# Mutating a nanobody against a DUF3572 domain-containing protein

The target was a DUF3572 domain-containing protein from Alphaproteobacteria.

Target sequence: MKQEQAEVIALQAITFISSEERALHGFLAQSGAGIDDLQSNLTDPAFLAGILDFLLSDESALLVFCEQAEIEPQLIVSARRALPGAENLWDG

Starting nanobody, numbered sequentially along the chain: QLQLVETGGGLVKPGGSLRLSCVVSGFSIRINAMAWVRQAPGKELEWVSSIFDGVSLTYYEDSVKGRFTISTDNAKNTLYLQMSSLKPEDTAVYYCARDLGLRKNIEVDHWGQGTQVTVSS

The predicted pose of the binder on its target:
Amino acid sequence: MKQEQAEVIALQAITFISSEERALHGFLAQSGAGIDDLQSNLTDPAFLAGILDFLLSDESALLVFCEQAEIEPQLIVSARRALPGAENLWDG
Amino acid sequence: QLQLVETGGGLVKPGGSLRLSCVVSGFSIRINAMAWVRQAPGKELEWVSSIFDGVSLTYYEDSVKGRFTISTDNAKNTLYLQMSSLKPEDTAVYYCARDLGLRKNIEVDHWGQGTQVTVSS
């Protein structure tokens, strides 16, 4: 997967998180980020990677997102691997 | 069925204005990146503008900044391109597309049949 496609998937995830109160609260609590960070970091690949990290850590949020966006859950893993800081996720 | 239908093209004099519309069915434009691309006769496809409405991002090719405005109406699932101060160089077939990348690279998976814009005296 190209990094640009992974960034679009992460933006779709931000749209989902911003519209779902429980997902938003969970993201802010886990990341320590403020609501303003969701708007000011939209072009930062490292921030976008953190969005996908949140989804991959919250199976319930991940499955709802994937259903709404019509994305296979395995594609989220592929998207994460195309973004910065993926070396700890890779073991093969 | 994914379907994108462009309308609103026509013949206009230099300095004139047109508003292009793209009615989308089969997916939501709010949760996707959308783009306008164009192709002049005998030339390669040129990216014009992109929008991701769900996160309020818009981008424009340098030659159209200040003259073109991309927008959406999510209730009608419709993408727009408001064109003003049109120049003969803007003559092209304009396509709306679902964009897999937001900037400068033309990475689209679906597009419509296009609408002709002709700017001529």

All structures and effects described here were predicted by computation, and none was tested experimentally.

## CDR2 and CDR1 around target L11 and T15

The first variant changed F to L at position 52, in CDR2, where the ring rested against target L11 and Q12. Introduced into the starting design, which served as the reference, it produced no net change in predicted binding. L52 kept L11 but lost Q12, while binder L102 picked up target V8. A smaller hydrophobic residue seemed adequate, but without a gain F52 stayed.

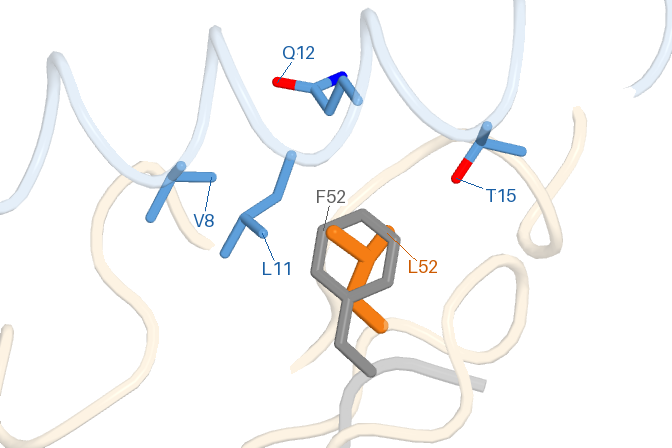
F to L at position 52, with the old side chain gray, the new one orange, and target V8, L11, Q12 and T15 blue. Each close-up shows one of several predicted models, with close polar atoms joined by dashes; the text counts only contacts that most of the models share.

R to A at position 30 shortened a CDR1 side chain that lay against target T15. This variant was predicted to bind worse. It had no reliably modelled pose, so I could only infer that the long stem of arginine provided useful packing.

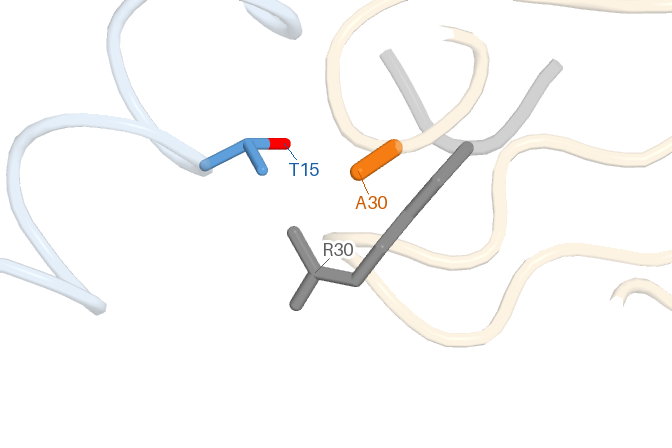
R to A at position 30, beside target T15.

G to R at position 54 put a long, charged side chain where CDR2 had only grazed target T15. With that mutation, the binder was expected to grip more loosely than the reference. Its placement was uncertain; the loop may have needed glycine's flexibility or lacked room for arginine.

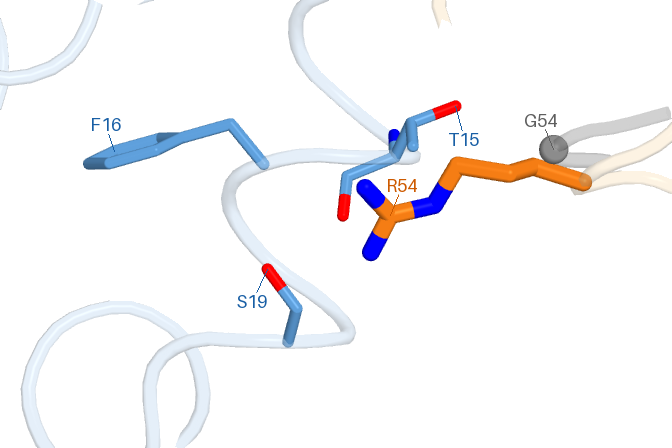
G to R at position 54, overlaid on the earlier design's pose, with target T15, F16 and S19.

V to I at position 55 added a carbon to a residue nestled against target I14 and L42. What it produced was weaker predicted binding. No dependable complex emerged, but since both residues are hydrophobic and beta-branched, size was the likelier problem.

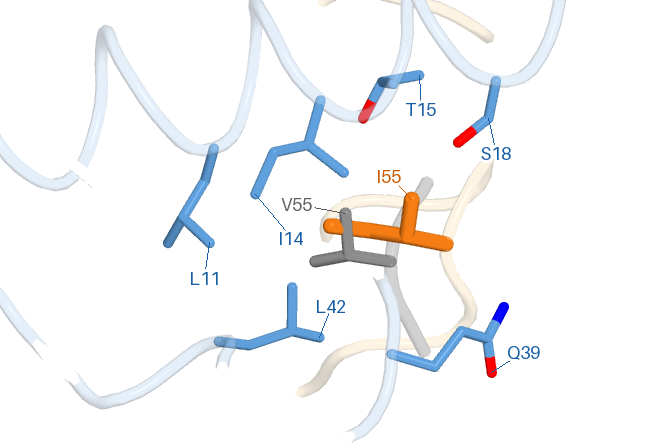
V to I at position 55, near target L11, I14, T15 and L42.

F to Y at position 52 added a hydroxyl to the ring covering target L11 and Q12. Relative to the reference, it lowered predicted affinity. The pose was unresolved, though burying a polar group without a partner would plausibly be costly here.

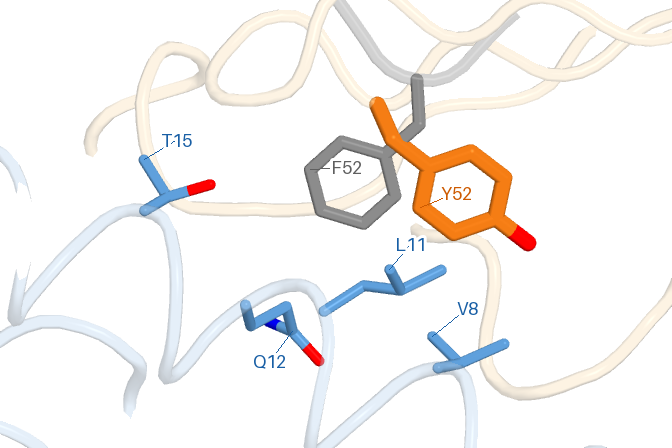
F to Y at position 52, with target V8, L11, Q12 and T15.

Y to R at position 59 replaced a ring that just brushed target T43. The computed consequence was weakened binding, with no trustworthy pose. So faint an original contact did not explain the loss, and the starting design remained the reference.

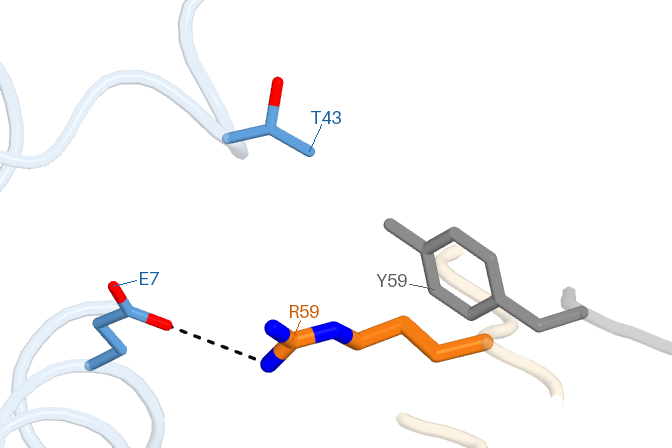
Y to R at position 59, near target E7 and T43.

## Polar contacts with target E4, Q12 and K2

N to S at position 105, in CDR3, shortened a residue that hydrogen-bonded to target E4. Introduced into the reference, it produced a predicted gain in binding, and this variant became the new reference. S105 only skimmed E4, so the contacts did not account for the improvement. The smaller residue may have let the loop settle more comfortably.

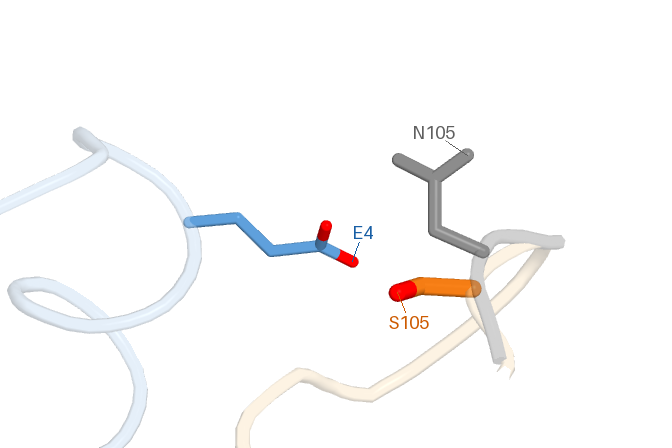
N to S at position 105 beside target E4, with the old binder overlaid on the new pose.

I to T at position 31 altered a CDR1 residue that leaned on target Q12 and T15 and hydrogen-bonded to Q12 through the backbone. The variant bound about equally in the prediction and was not kept. T31 lost the packing but preserved the backbone bond, suggesting that the bond mattered more than the hydrophobic bulk.

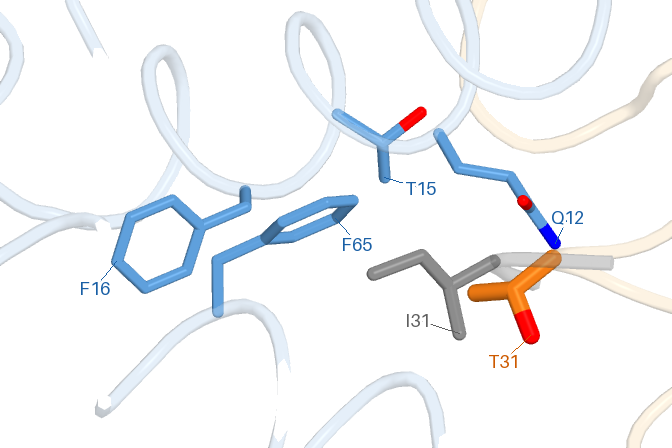
I to T at position 31, with target Q12, T15, F16 and F65.

E to D at position 107 shortened the CDR3 acid that formed a salt bridge with target K2. The binder was then expected to grip about as tightly as the reference, so E107 stayed. D107 lost the bridge and lightly touched target Q5, while binder L100 settled against Q5. Either that packing compensated or the bridge was worth little.

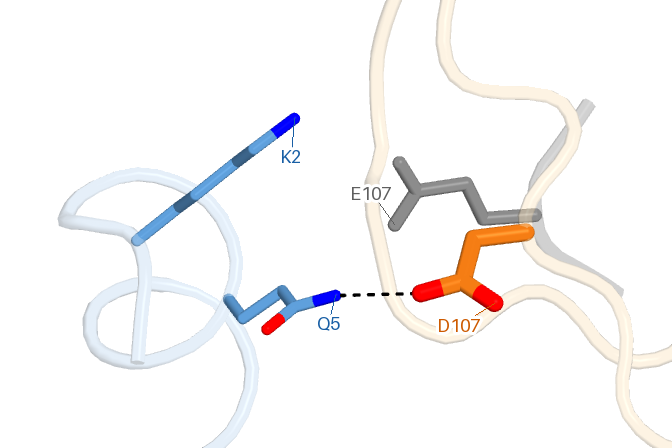
E to D at position 107, near target K2 and Q5.

## Binder positions 52 and 102 along the target helix

F to Y at position 52 was tried again, now alongside S105, with the original ring still against target L11 and Q12. What it produced was much weaker predicted binding. Again there was no convincing pose, consistent with a hydroxyl being unwelcome there.

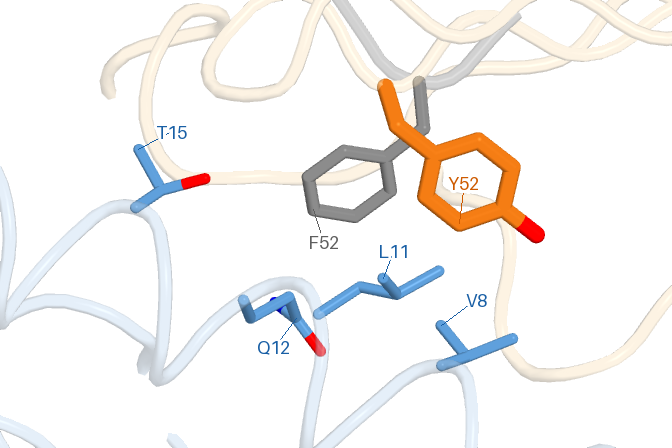
F to Y at position 52, facing target V8, L11, Q12 and T15.

F to W at position 52 offered the same target residues, L11 and Q12, a larger ring system. With the reference as the baseline, it sharply lowered modelled affinity. The binder could not be placed reliably. Tryptophan and tyrosine both add bulk and a polar group, and either feature could have spoiled the fit.

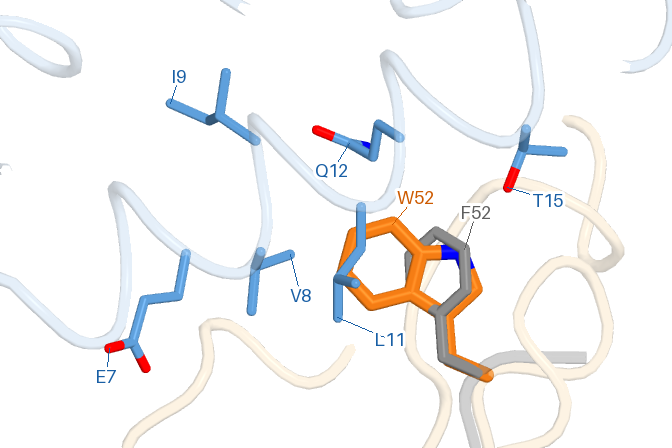
F to W at position 52, overlaid on the earlier design's pose, with target V8, L11, Q12 and T15.

L to V at position 102 changed a CDR3 residue that made a backbone hydrogen bond with target E4. The predicted consequence was greatly weakened binding, with no clear docking arrangement. Valine branches right beside the main chain and has less reach, so it may have distorted the loop or left a gap. A backbone contact evidently did not make the side chain expendable.

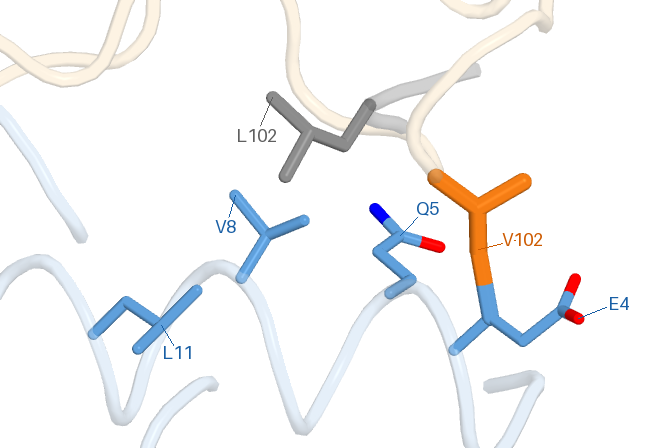
L to V at position 102, with target E4, Q5, V8 and L11.

F to L at position 52 was also repeated alongside S105, removing the ring from target L11 and Q12. It produced no net change in computed binding and was set aside. L52 held only L11, while binder I31 gained packing against target F16, F65 and Q68. The position appeared to need a nonpolar residue of moderate size, aromatic or not.

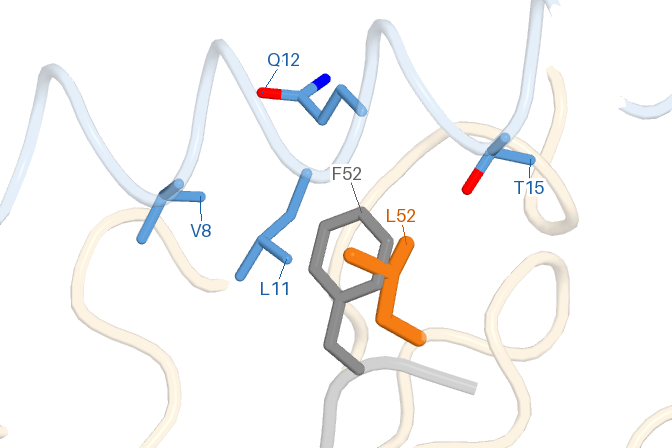
F to L at position 52, facing target V8, L11, Q12 and T15.

## The loops across the binding face

One variant combined R to N at position 30, I to N at position 31 and R to K at position 103. In the reference, R30 grazed target T15, R103 grazed target E4, and I31 lay against target Q12 and T15 with its backbone bond to Q12. The variant was predicted to bind about equally and was not adopted.

N30 had no stable contact, N31 kept the backbone bond, and K103 still brushed E4. Binder L100 gained target Q5, while binder V55 lost target I14. Gains and losses may have cancelled, so no individual mutation could be called neutral.

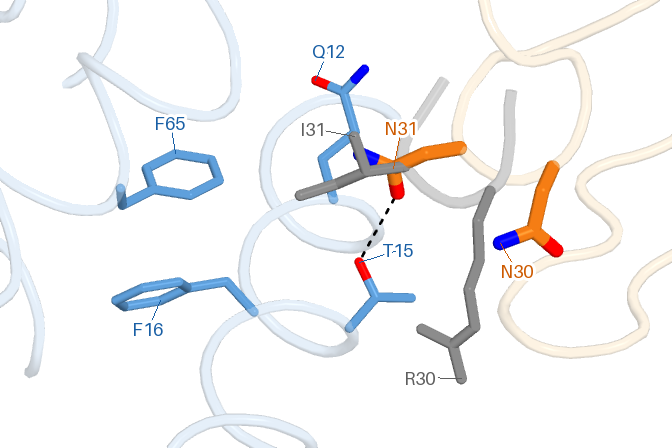
I to N at position 31 and R to N at position 30, with target Q12, T15, F16 and F65.

Another variant combined I to V at position 29, K to G at position 104 and E to D at position 107. Neither I29 nor K104 touched the target consistently, whereas E107 formed the salt bridge with target K2. With these mutations, the binder was expected to grip more tightly, and all three entered the reference.

V29 and G104 made no lasting contact either, and D107 only just reached K2. The new interactions lay elsewhere: binder F52 met target V8, binder L100 met target Q5, and binder S105 hydrogen-bonded to target E4. That suggested a reseating of the loops. D107 alone had been neutral, but the credit could not be assigned to any one mutation.

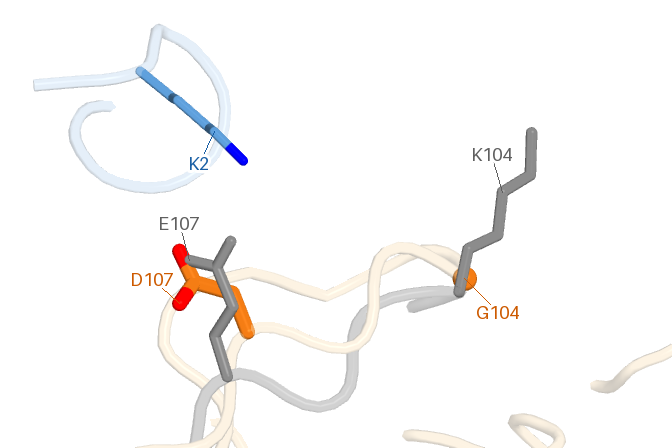
E to D at position 107 and K to G at position 104, with target K2.

R to N at position 30 was then made alone, where arginine lightly touched target T15. What it produced was weaker predicted binding, so R30 stayed. N30 still skimmed T15 and binder I31 gained packing there, but binder F52 lost target V8. Since alanine had also fared worse, arginine may have helped position the binder, an effect possibly masked in the earlier combination.

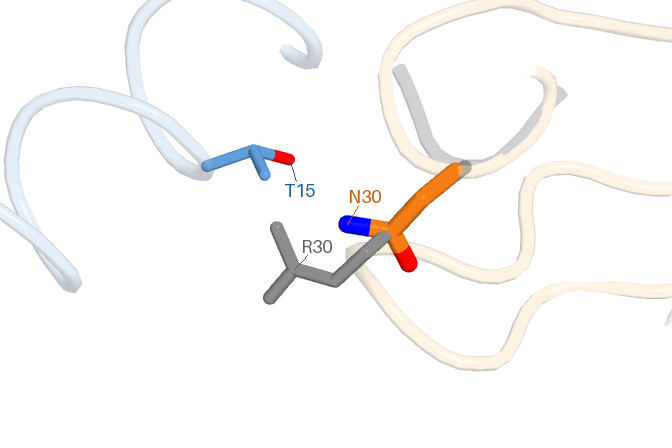
R to N at position 30, beside target T15.

Next came L to W at position 57, L to T at position 100 and L to A at position 102 together. L57 had rested on target L11 and L42, L100 on target Q5, and L102 had grazed target E4, V8 and L11. Against the reference, the combination lowered predicted affinity severely and gave no credible pose. Crowding by tryptophan and lost hydrophobic support in CDR3 were both plausible, but could not be separated.

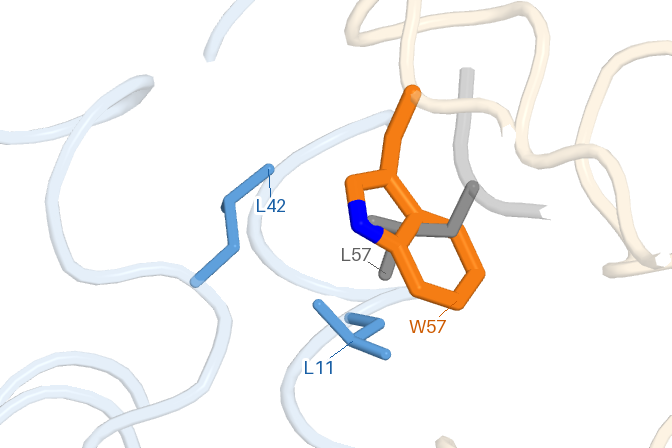
L to W at position 57, with target L11 and L42.

I to T at position 31 returned in the current reference, where isoleucine made just the backbone bond to target Q12. The modelled consequence was greatly strengthened binding, and the variant became the reference. T31 kept that bond, and binder L102 gained packing against target V8, a small change for so large an effect. Perhaps threonine helped this time because isoleucine no longer had any packing to give up.

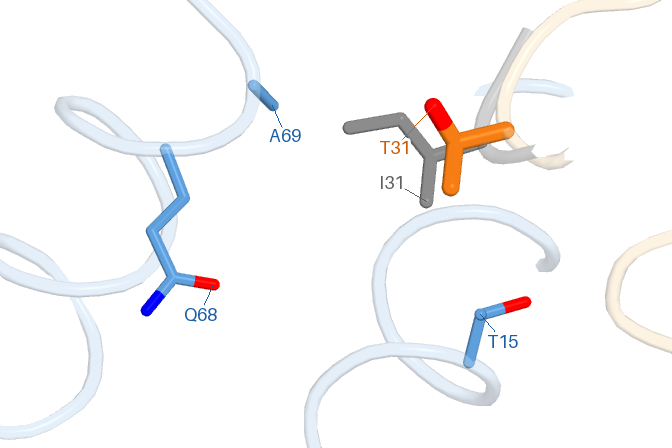
I to T at position 31, with target T15, Q68 and A69.

D to S at position 99 removed a CDR3 charge that had no persistent contact with the target. Introduced into the reference, it produced no net change in predicted binding, and D99 stayed. S99 likewise stood clear of the target. Binder L102 lost its backbone bond to target E4, suggesting that this bond was dispensable in that setting.

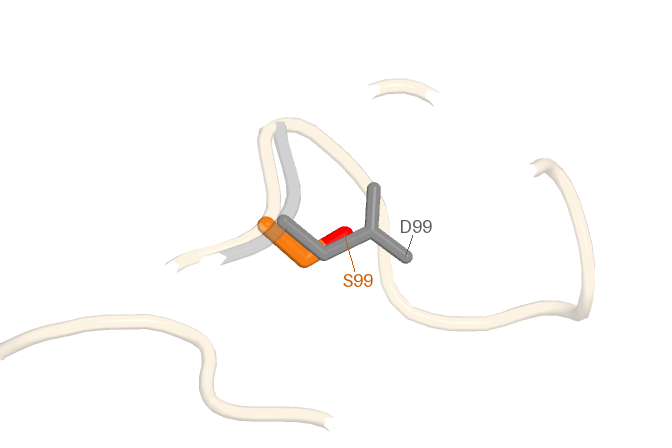
D to S at position 99, with no target residue close enough to be drawn.

## The whole interface

The best design carried V29, T31, G104, S105 and D107, and was predicted to bind far better than the starting nanobody, with a confidently modelled interface.

Final sequence: QLQLVETGGGLVKPGGSLRLSCVVSGFSVRTNAMAWVRQAPGKELEWVSSIFDGVSLTYYEDSVKGRFTISTDNAKNTLYLQMSSLKPEDTAVYYCARDLGLRGSIDVDHWGQGTQVTVSS

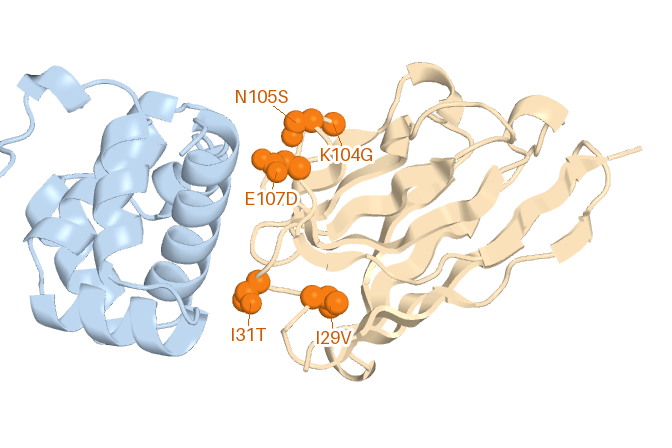
The final complex, with the target pale blue, the binder pale orange, and side chains that differ from the start as orange spheres.

The predictions favored a closely sized hydrophobic CDR2 against the mostly helical site: F52 on target V8, L11 and Q12, V55 on target I14 and L42, and L57 on target L11 and L42. Leucine was tolerated at position 52. In CDR1, they favored keeping R30 and, in the later background, a small polar T31 with its backbone bond to target Q12. Nearby, binder A33 touched target V8.

In CDR3, the favored design placed leucines at 100 and 102 against target Q5 and V8, respectively, and matched the neighboring charges. Basic R103 formed salt bridges with target E4 and E7, and acidic D107 with target K2. Small S105 hydrogen-bonded to target E4, which also made backbone bonds with binder L102 and R103.

The predictions argued against larger, more polar rings at binder position 52, isoleucine at 55, arginine at 54 or 59, valine at 102, and shortening R30 on its own. They also favored retrying a neutral mutation once the surrounding loops had changed.